# Changing a minibinder against a DUF3846 domain-containing protein

The target was a DUF3846 domain-containing protein from Eubacteriales.

Target sequence: MKKETTIKVLMVEPGEHPKEVTLDNNLDALQKAVSIGCEDQGLIEIIGLEDGICLLCNEEGKLLQLEGNRRVGDDIITGVFYILGEDGDGELTSLPQEAMDRYKERFGEPKRYTQSEIDKAMVMRFFYG

Starting binder: MSFFDRQLSLYERGRYNFDEAERLFELFLRYIRNGLFSRREIRYIYRRFKRVVRRMKREERAR

Modelled complex:
Amino acid sequence: MKKETTIKVLMVEPGEHPKEVTLDNNLDALQKAVSIGCEDQGLIEIIGLEDGICLLCNEEGKLLQLEGNRRVGDDIITGVFYILGEDGDGELTSLPQEAMDRYKERFGEPKRYTQSEIDKAMVMRFFYG
Amino acid sequence: MSFFDRQLSLYERGRYNFDEAERLFELFLRYIRNGLFSRREIRYIYRRFKRVVRRMKREERAR
């Protein structure tokens, strides 16, 4: 399987409507992409959403007190995140357009979260997830 | 720092329950929000919490 060198993905920022962006498909670029608004470049976290589709975010977002962004399942993601594709070999790929449109709608309305809500979601995922 | 380190060491020996670990984690988050830890300290304590909770979940399932 040939790895895409650049990928088209959905970018979701706190307080903003989602938008399509292109990222270089390498670790350094992905780490920079999730570290917007951070003092230091963070580590990435990848969360499976459905077959062939995953979420990319900053592994330490809640610990770094990044702004609450969107709820995903029982979790609240803080800071910027991206929705992207994943192939059968575990490589990150561009998000298919049908999924791009679906997730734009799903995350279309920005939300605001209190620190208490974010902390509760973190405890819930950490101990009960 | 030494308080969290000591408490987590006791939990690693299986001496405390989930409720106590959860309350300790909530206190850890409060310390973070109040600026009481450096970034390095946050990462260290968080990694220790991960080990402790992973162990507790395995032990609970084995019961």

All structures and binding outcomes here came from computer prediction, and none was measured.

## Around the target's Phe126 and Phe127

Round 1 changed the binder with F25I and K50Y. Phe25 had lain against the target's Met122, Val123, Phe126 and Phe127, while Lys50 touched Phe126 and formed a salt bridge with Glu59. When both entered the starting design, the first incumbent, predicted binding weakened. No reliable pose emerged. Isoleucine probably covered less of this hydrophobic patch, though the lost charge may also have mattered.

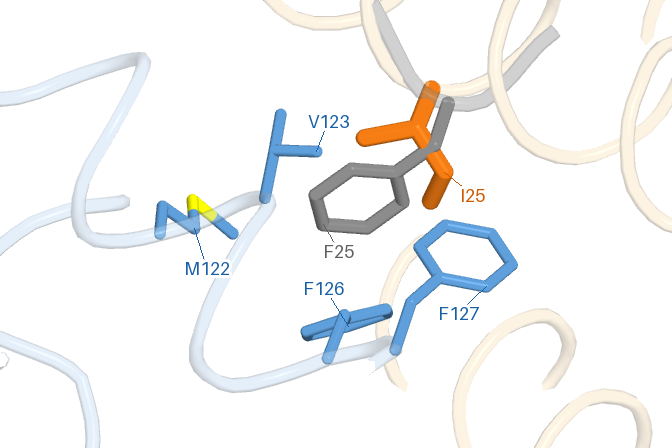
F25I beside target Met122, Val123, Phe126 and Phe127, with the old side chain gray, the new one orange and target residues blue. These views use one predicted model apiece and draw its polar contacts as dashes; a bond that most other predictions lack is treated as absent in the text.

Round 2 tried A21N and F49L, where Ala21 had touched target Phe127 and Phe49 target Phe126. Following these changes, the binder was predicted to bind more weakly. Its placement was uncertain. A polar amide may have suited Phe127 poorly, or leucine may have been an inadequate substitute for a ring.

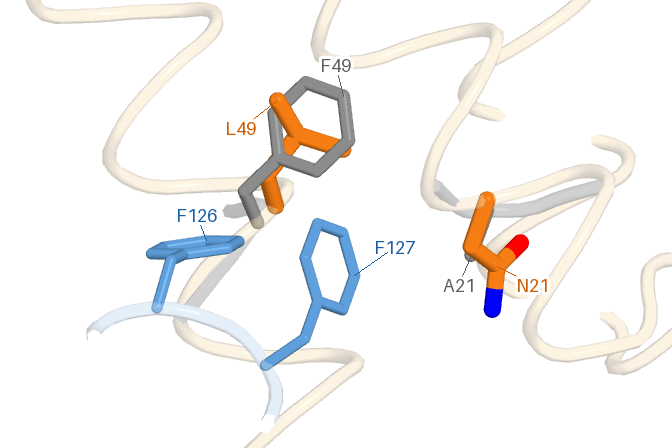
A21N and F49L with target Phe126 and Phe127.

Round 3 paired F18L with E22Q. Phe18 had rested on target Phe127, and Glu22 on the target's Val123, Phe127 and Tyr128, hydrogen bonding to the tyrosine. Relative to the incumbent, the modelled interaction was neither stronger nor weaker. Leu18 only grazed Phe127, and Gln22 kept the hydrogen bond, which needs no charge. Like every tie, this one left the incumbent in place.

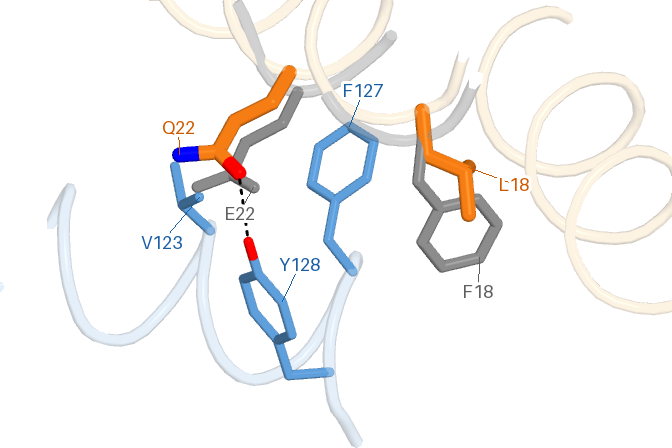
E22Q and F18L with target Val123, Phe127 and Tyr128.

Round 4 repeated E22Q alongside I32L, where Ile32 had only brushed target Leu63 and Gln65. The pair was predicted to be affinity-neutral. Gln22 preserved glutamate's contacts, and Leu32 settled against both its neighbors, with a backbone hydrogen bond to Gln65. Binder Ala21 lost target Phe127, perhaps offsetting that gain.

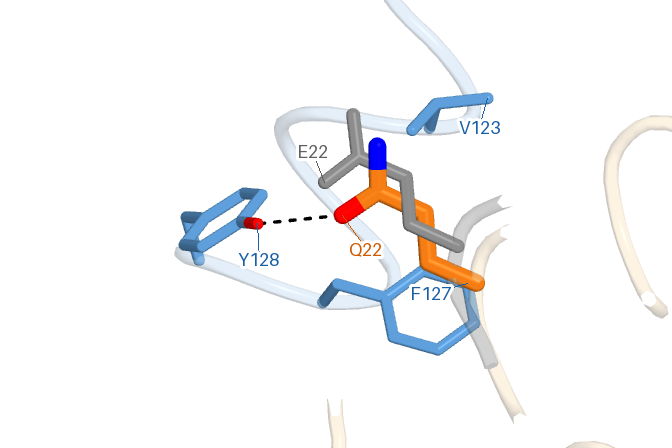
E22Q with target Val123, Phe127 and Tyr128.

## The target's acidic residues and their neighbors

Round 5 combined R33Q and K57S. Arg33 had touched target Gln115 and formed a salt bridge with Asp119. Lys57 had touched target Phe127 and hydrogen bonded to the Phe126 backbone. The predicted binding call was a loss, with no dependable pose. Shortening two long, positive side chains together may have given up too many polar contacts.

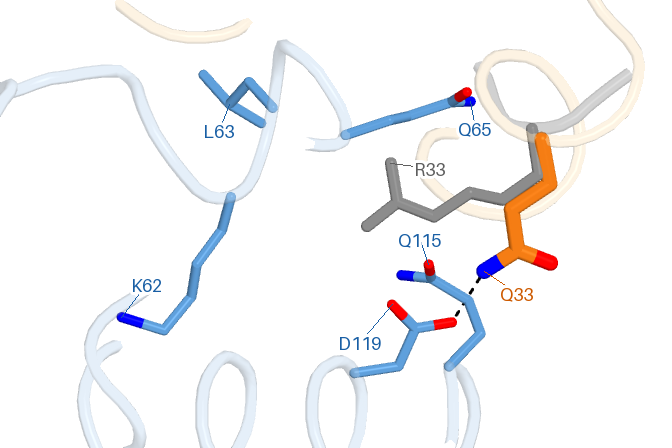
R33Q with target Lys62, Leu63, Gln65, Gln115 and Asp119.

Round 6 introduced R39F and I42Y. Arg39 had paired with target Asp40 and leaned on Leu64, while Ile42 met target Leu63. The variant's computed affinity seemed lower than the incumbent's. It could not be placed reliably, possibly because two rigid rings crowded the leucines.

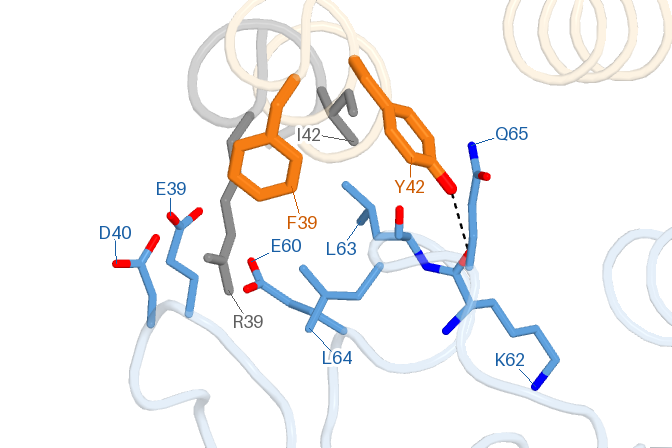
R39F and I42Y near target Asp40, Leu63 and Leu64.

Round 7 brought E22V and E26K, replacing the hydrogen bond partner of target Tyr128 and a glutamate that skimmed target Val123. With these in the incumbent, predicted binding was essentially unchanged. Val22 touched only Phe127, Lys26 lay against Val123, and binder Ala21 lost Phe127. The hydrogen bond appeared dispensable, at least with Lys26 present.

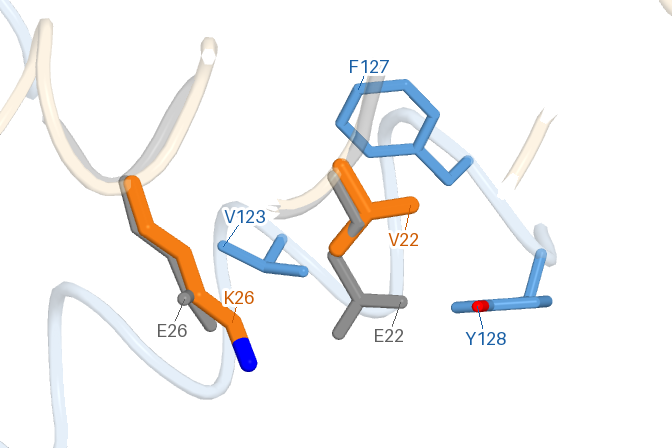
E22V and E26K with target Val123, Phe127 and Tyr128.

Round 8 made L29Q and V53R. Leu29 had sat against target Asp119, and Val53 against target Phe126 and Phe127. Afterward the binder was predicted to bind more strongly, and it became the incumbent. Gln29 hydrogen bonded to the Asp119 backbone, plausibly suiting that polar spot better than leucine, and Arg53 lay on Phe126. Binder Phe28 gained target Leu63, while Ala21 and Lys57 lost Phe127, and Lys57 its hydrogen bond too. Neither change was tested alone.

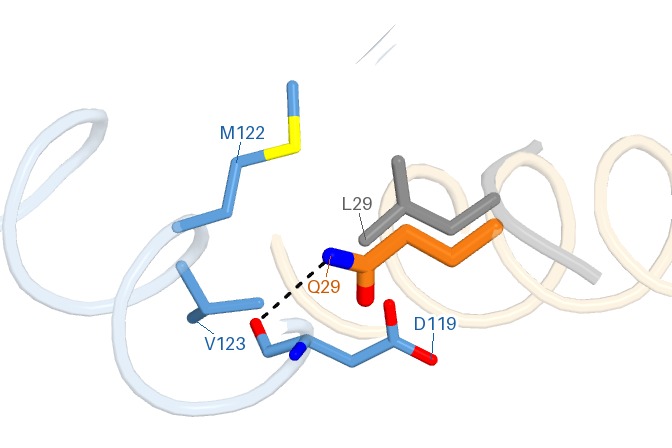
L29Q with target Asp119, Met122 and Val123.

Round 9 tested R43Y and K57Q. Arg43 had formed a salt bridge with target Glu60, whereas Lys57 now only grazed target Gly129. Relative to the new incumbent, the predicted interaction was much weaker, with no settled pose. Losing the charge opposite Glu60 was the likelier cause, since Lys57 had little contact to lose.

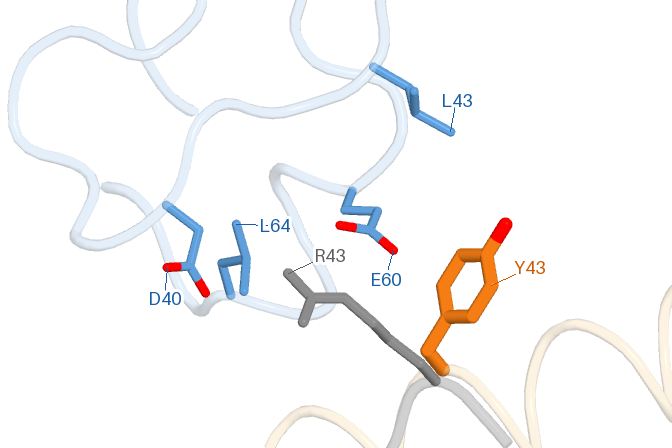
R43Y, laid onto the earlier design's pose, with target Asp40, Leu43, Glu60 and Leu64.

## The target surface from Leu63 to Tyr128

Round 10 combined F49Y, R53D and K57R. Phe49 and Arg53 had both contacted target Phe126, with Lys57 at the fringe. The set was predicted to be strongly affinity-reducing, and its pose was unresolved. Short, negative aspartate probably made a poor neighbor for that ring, and tyrosine's hydroxyl may not have fitted.

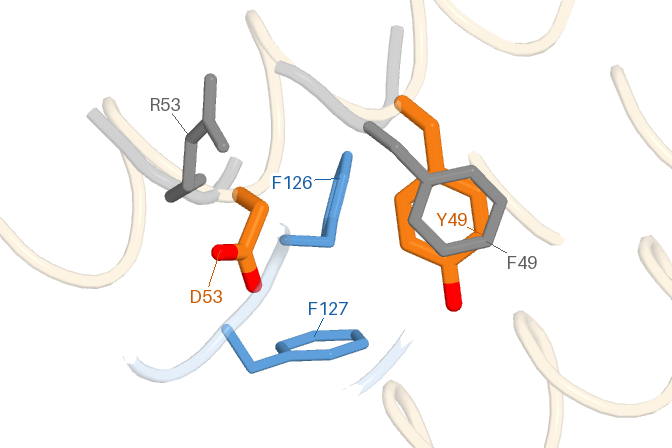
R53D and F49Y with target Phe126 and Phe127.

Round 11 tried F28I, R33Y and K57W. Phe28 had covered target Leu63, Arg33 had engaged target Gln115 and Asp119, and Lys57 had little contact. The computed call was a large loss. Without a trustworthy pose, reduced cover for Leu63 and awkward new rings both remained possible explanations.

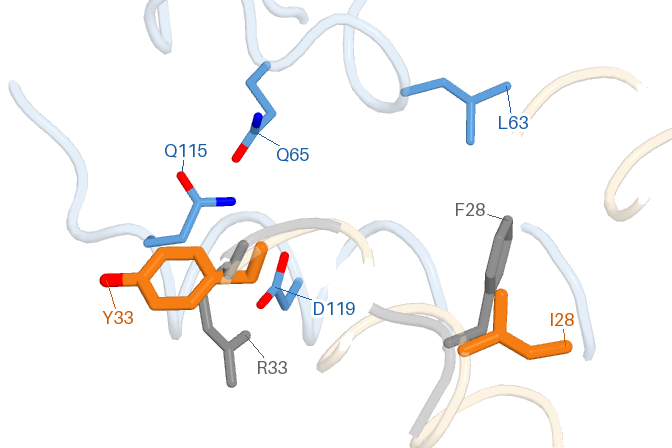
R33Y and F28I, laid onto the earlier design's pose, with target Leu63, Gln65, Gln115 and Asp119.

Round 12 paired F18R with R33E. Phe18 had been touching target Phe127 and Tyr128, and Arg33 still paired with target Asp119. Predicted affinity appeared about the same as the incumbent's. Arg18 hydrogen bonded to the Phe127 backbone and touched Tyr128, and binder Ala21 regained Phe127. Glu33 put like charges close together, but binder Arg30 took over the salt bridge to Asp119, which may have compensated. Arg33 was therefore replaceable in this setting.

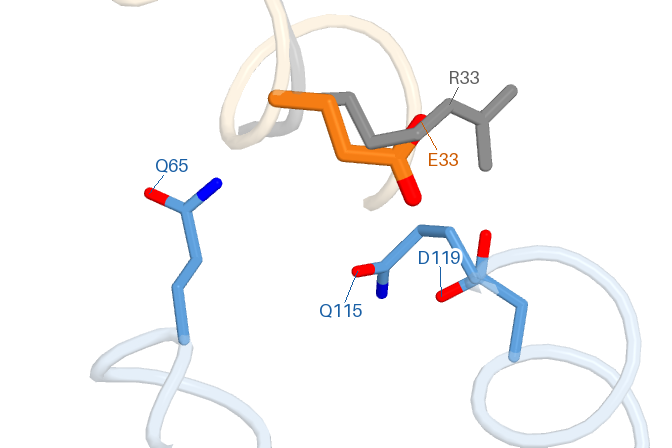
R33E with target Gln65, Gln115 and Asp119.

Round 13 joined F18L to Y46R. Phe18 had met target Phe127 and Tyr128, while Tyr46 spanned the target's Leu63, Met122 and Phe126. When these were introduced, predicted binding fell sharply, leaving no credible pose. F18L had been tolerated in round 3, so suspicion fell on placing a charge among three hydrophobic side chains.

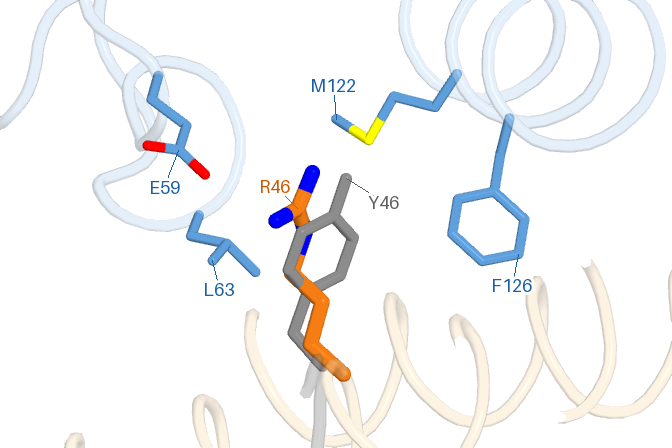
Y46R with target Glu59, Leu63, Met122 and Phe126.

Round 14 made Q29Y and Y46L, replacing the hydrogen bond donor to target Asp119 and the same spanning tyrosine. Following this, the binder was expected to bind far more weakly. Its position was uncertain. Leucine may have been too small to bridge the patch, or Tyr29 too bulky for glutamine's place.

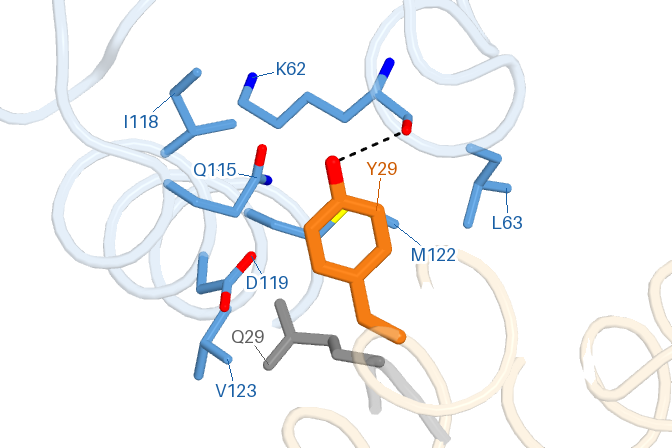
Q29Y amid target residues including Ile118, Asp119, Met122 and Val123.

## The edges of the interface

Round 15 combined F18W, I42T and K57E. Phe18 had contacted target Phe127 and Tyr128, Ile42 had met target Leu63, and Lys57 had skimmed target Gly129. Relative to the incumbent, the modelled interaction was stronger, and all three changes were kept. Trp18 rested on Phe127, as did binder Ala21 again. Thr42 still reached Leu63, and Glu57 had no lasting target contact. Tryptophan's broader ring may have helped, but the contacts did not clearly explain the gain.

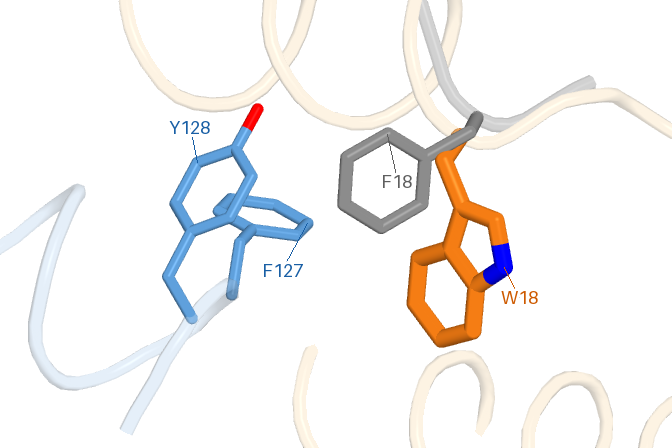
F18W with target Phe127 and Tyr128.

Round 16 tried Y11L and R39M. Tyr11 had made no persistent target contact, and Arg39 by now rested only on target Leu64. The pair was predicted to be affinity-enhancing and became the incumbent. Leu11 stayed clear of the target, while Met39 reached both Leu63 and Leu64. Binder Ile32 gained a backbone hydrogen bond to target Gln65, and binder Lys50 lost its salt bridge to target Glu59. Flexible methionine may have fitted the leucines better than round 6's phenylalanine, though an indirect effect of Leu11 remained possible.

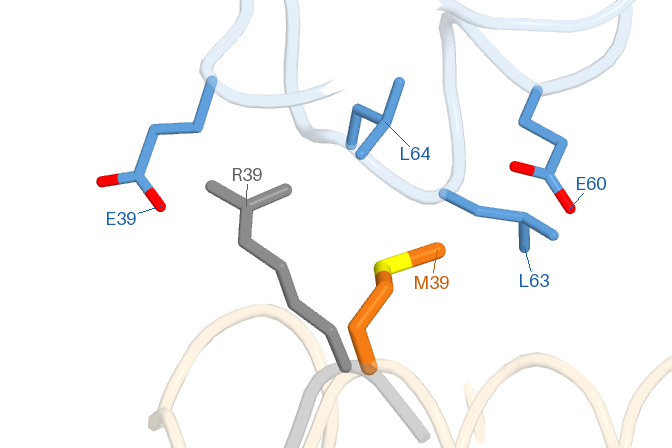
R39M with target Glu39, Glu60, Leu63 and Leu64.

Round 17 tested Q29K and F49V. Gln29 had touched target Met122 and hydrogen bonded to the Asp119 backbone, and Phe49 had lain on target Phe126. The predicted call was a large loss, without a convincing pose. Valine probably left Phe126 less covered, and lysine may not have reproduced glutamine's fit.

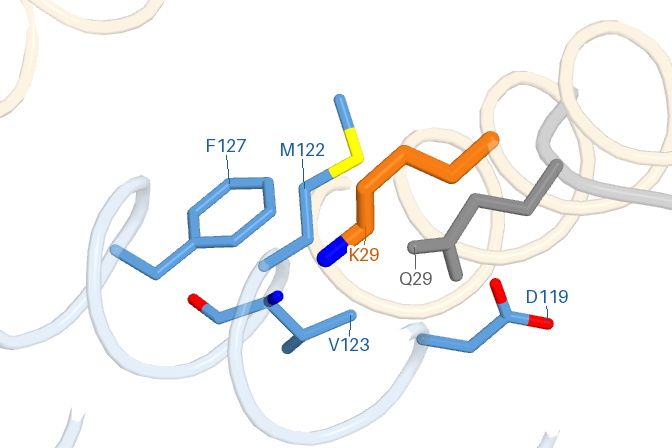
Q29K, laid onto the earlier design's pose, with target Asp119, Met122, Val123 and Phe127.

## The interface as a whole

The best design came from round 16 and carried Y11L, F18W, L29Q, R39M, I42T, V53R and K57E. It was predicted to bind far better than the start, with a confidently modelled interface.

Final binder: MSFFDRQLSLLERGRYNWDEAERLFELFQRYIRNGLFSMRETRYIYRRFKRVRRRMEREERAR

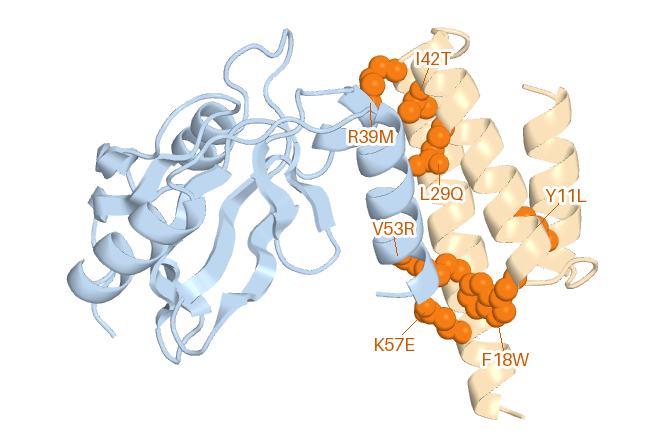
The final complex, with the target pale blue, the binder pale orange and side chains that differ from the start as orange spheres.

The predictions favored aromatic cover for the target's hydrophobic surface: binder Phe25 across Met122, Val123, Phe126 and Phe127, Tyr46 between Leu63, Met122 and Phe126, Phe49 on Phe126, and Phe28 on Leu63. Every variant replacing one of these fared worse, although each carried other changes too.

Around that core, they favored binder Gln29 for the backbone of target Asp119, Arg43 opposite target Glu60, and Arg53 on target Phe126, whose backbone it also hydrogen bonded in the final model. Flexible Met39 and small Thr42 suited the target's Leu63 and Leu64 region, while Trp18 and small Ala21 met target Phe127. Binder positions 18 and 22 tolerated varied chemistry, position 57 needed no target contact, and Arg33 could go when Arg30 took over its salt bridge.

The predictions argued against shrinking or charging the aromatic core, putting rings at both binder positions 39 and 42, placing an acid at 53, and removing the positive charge at 43.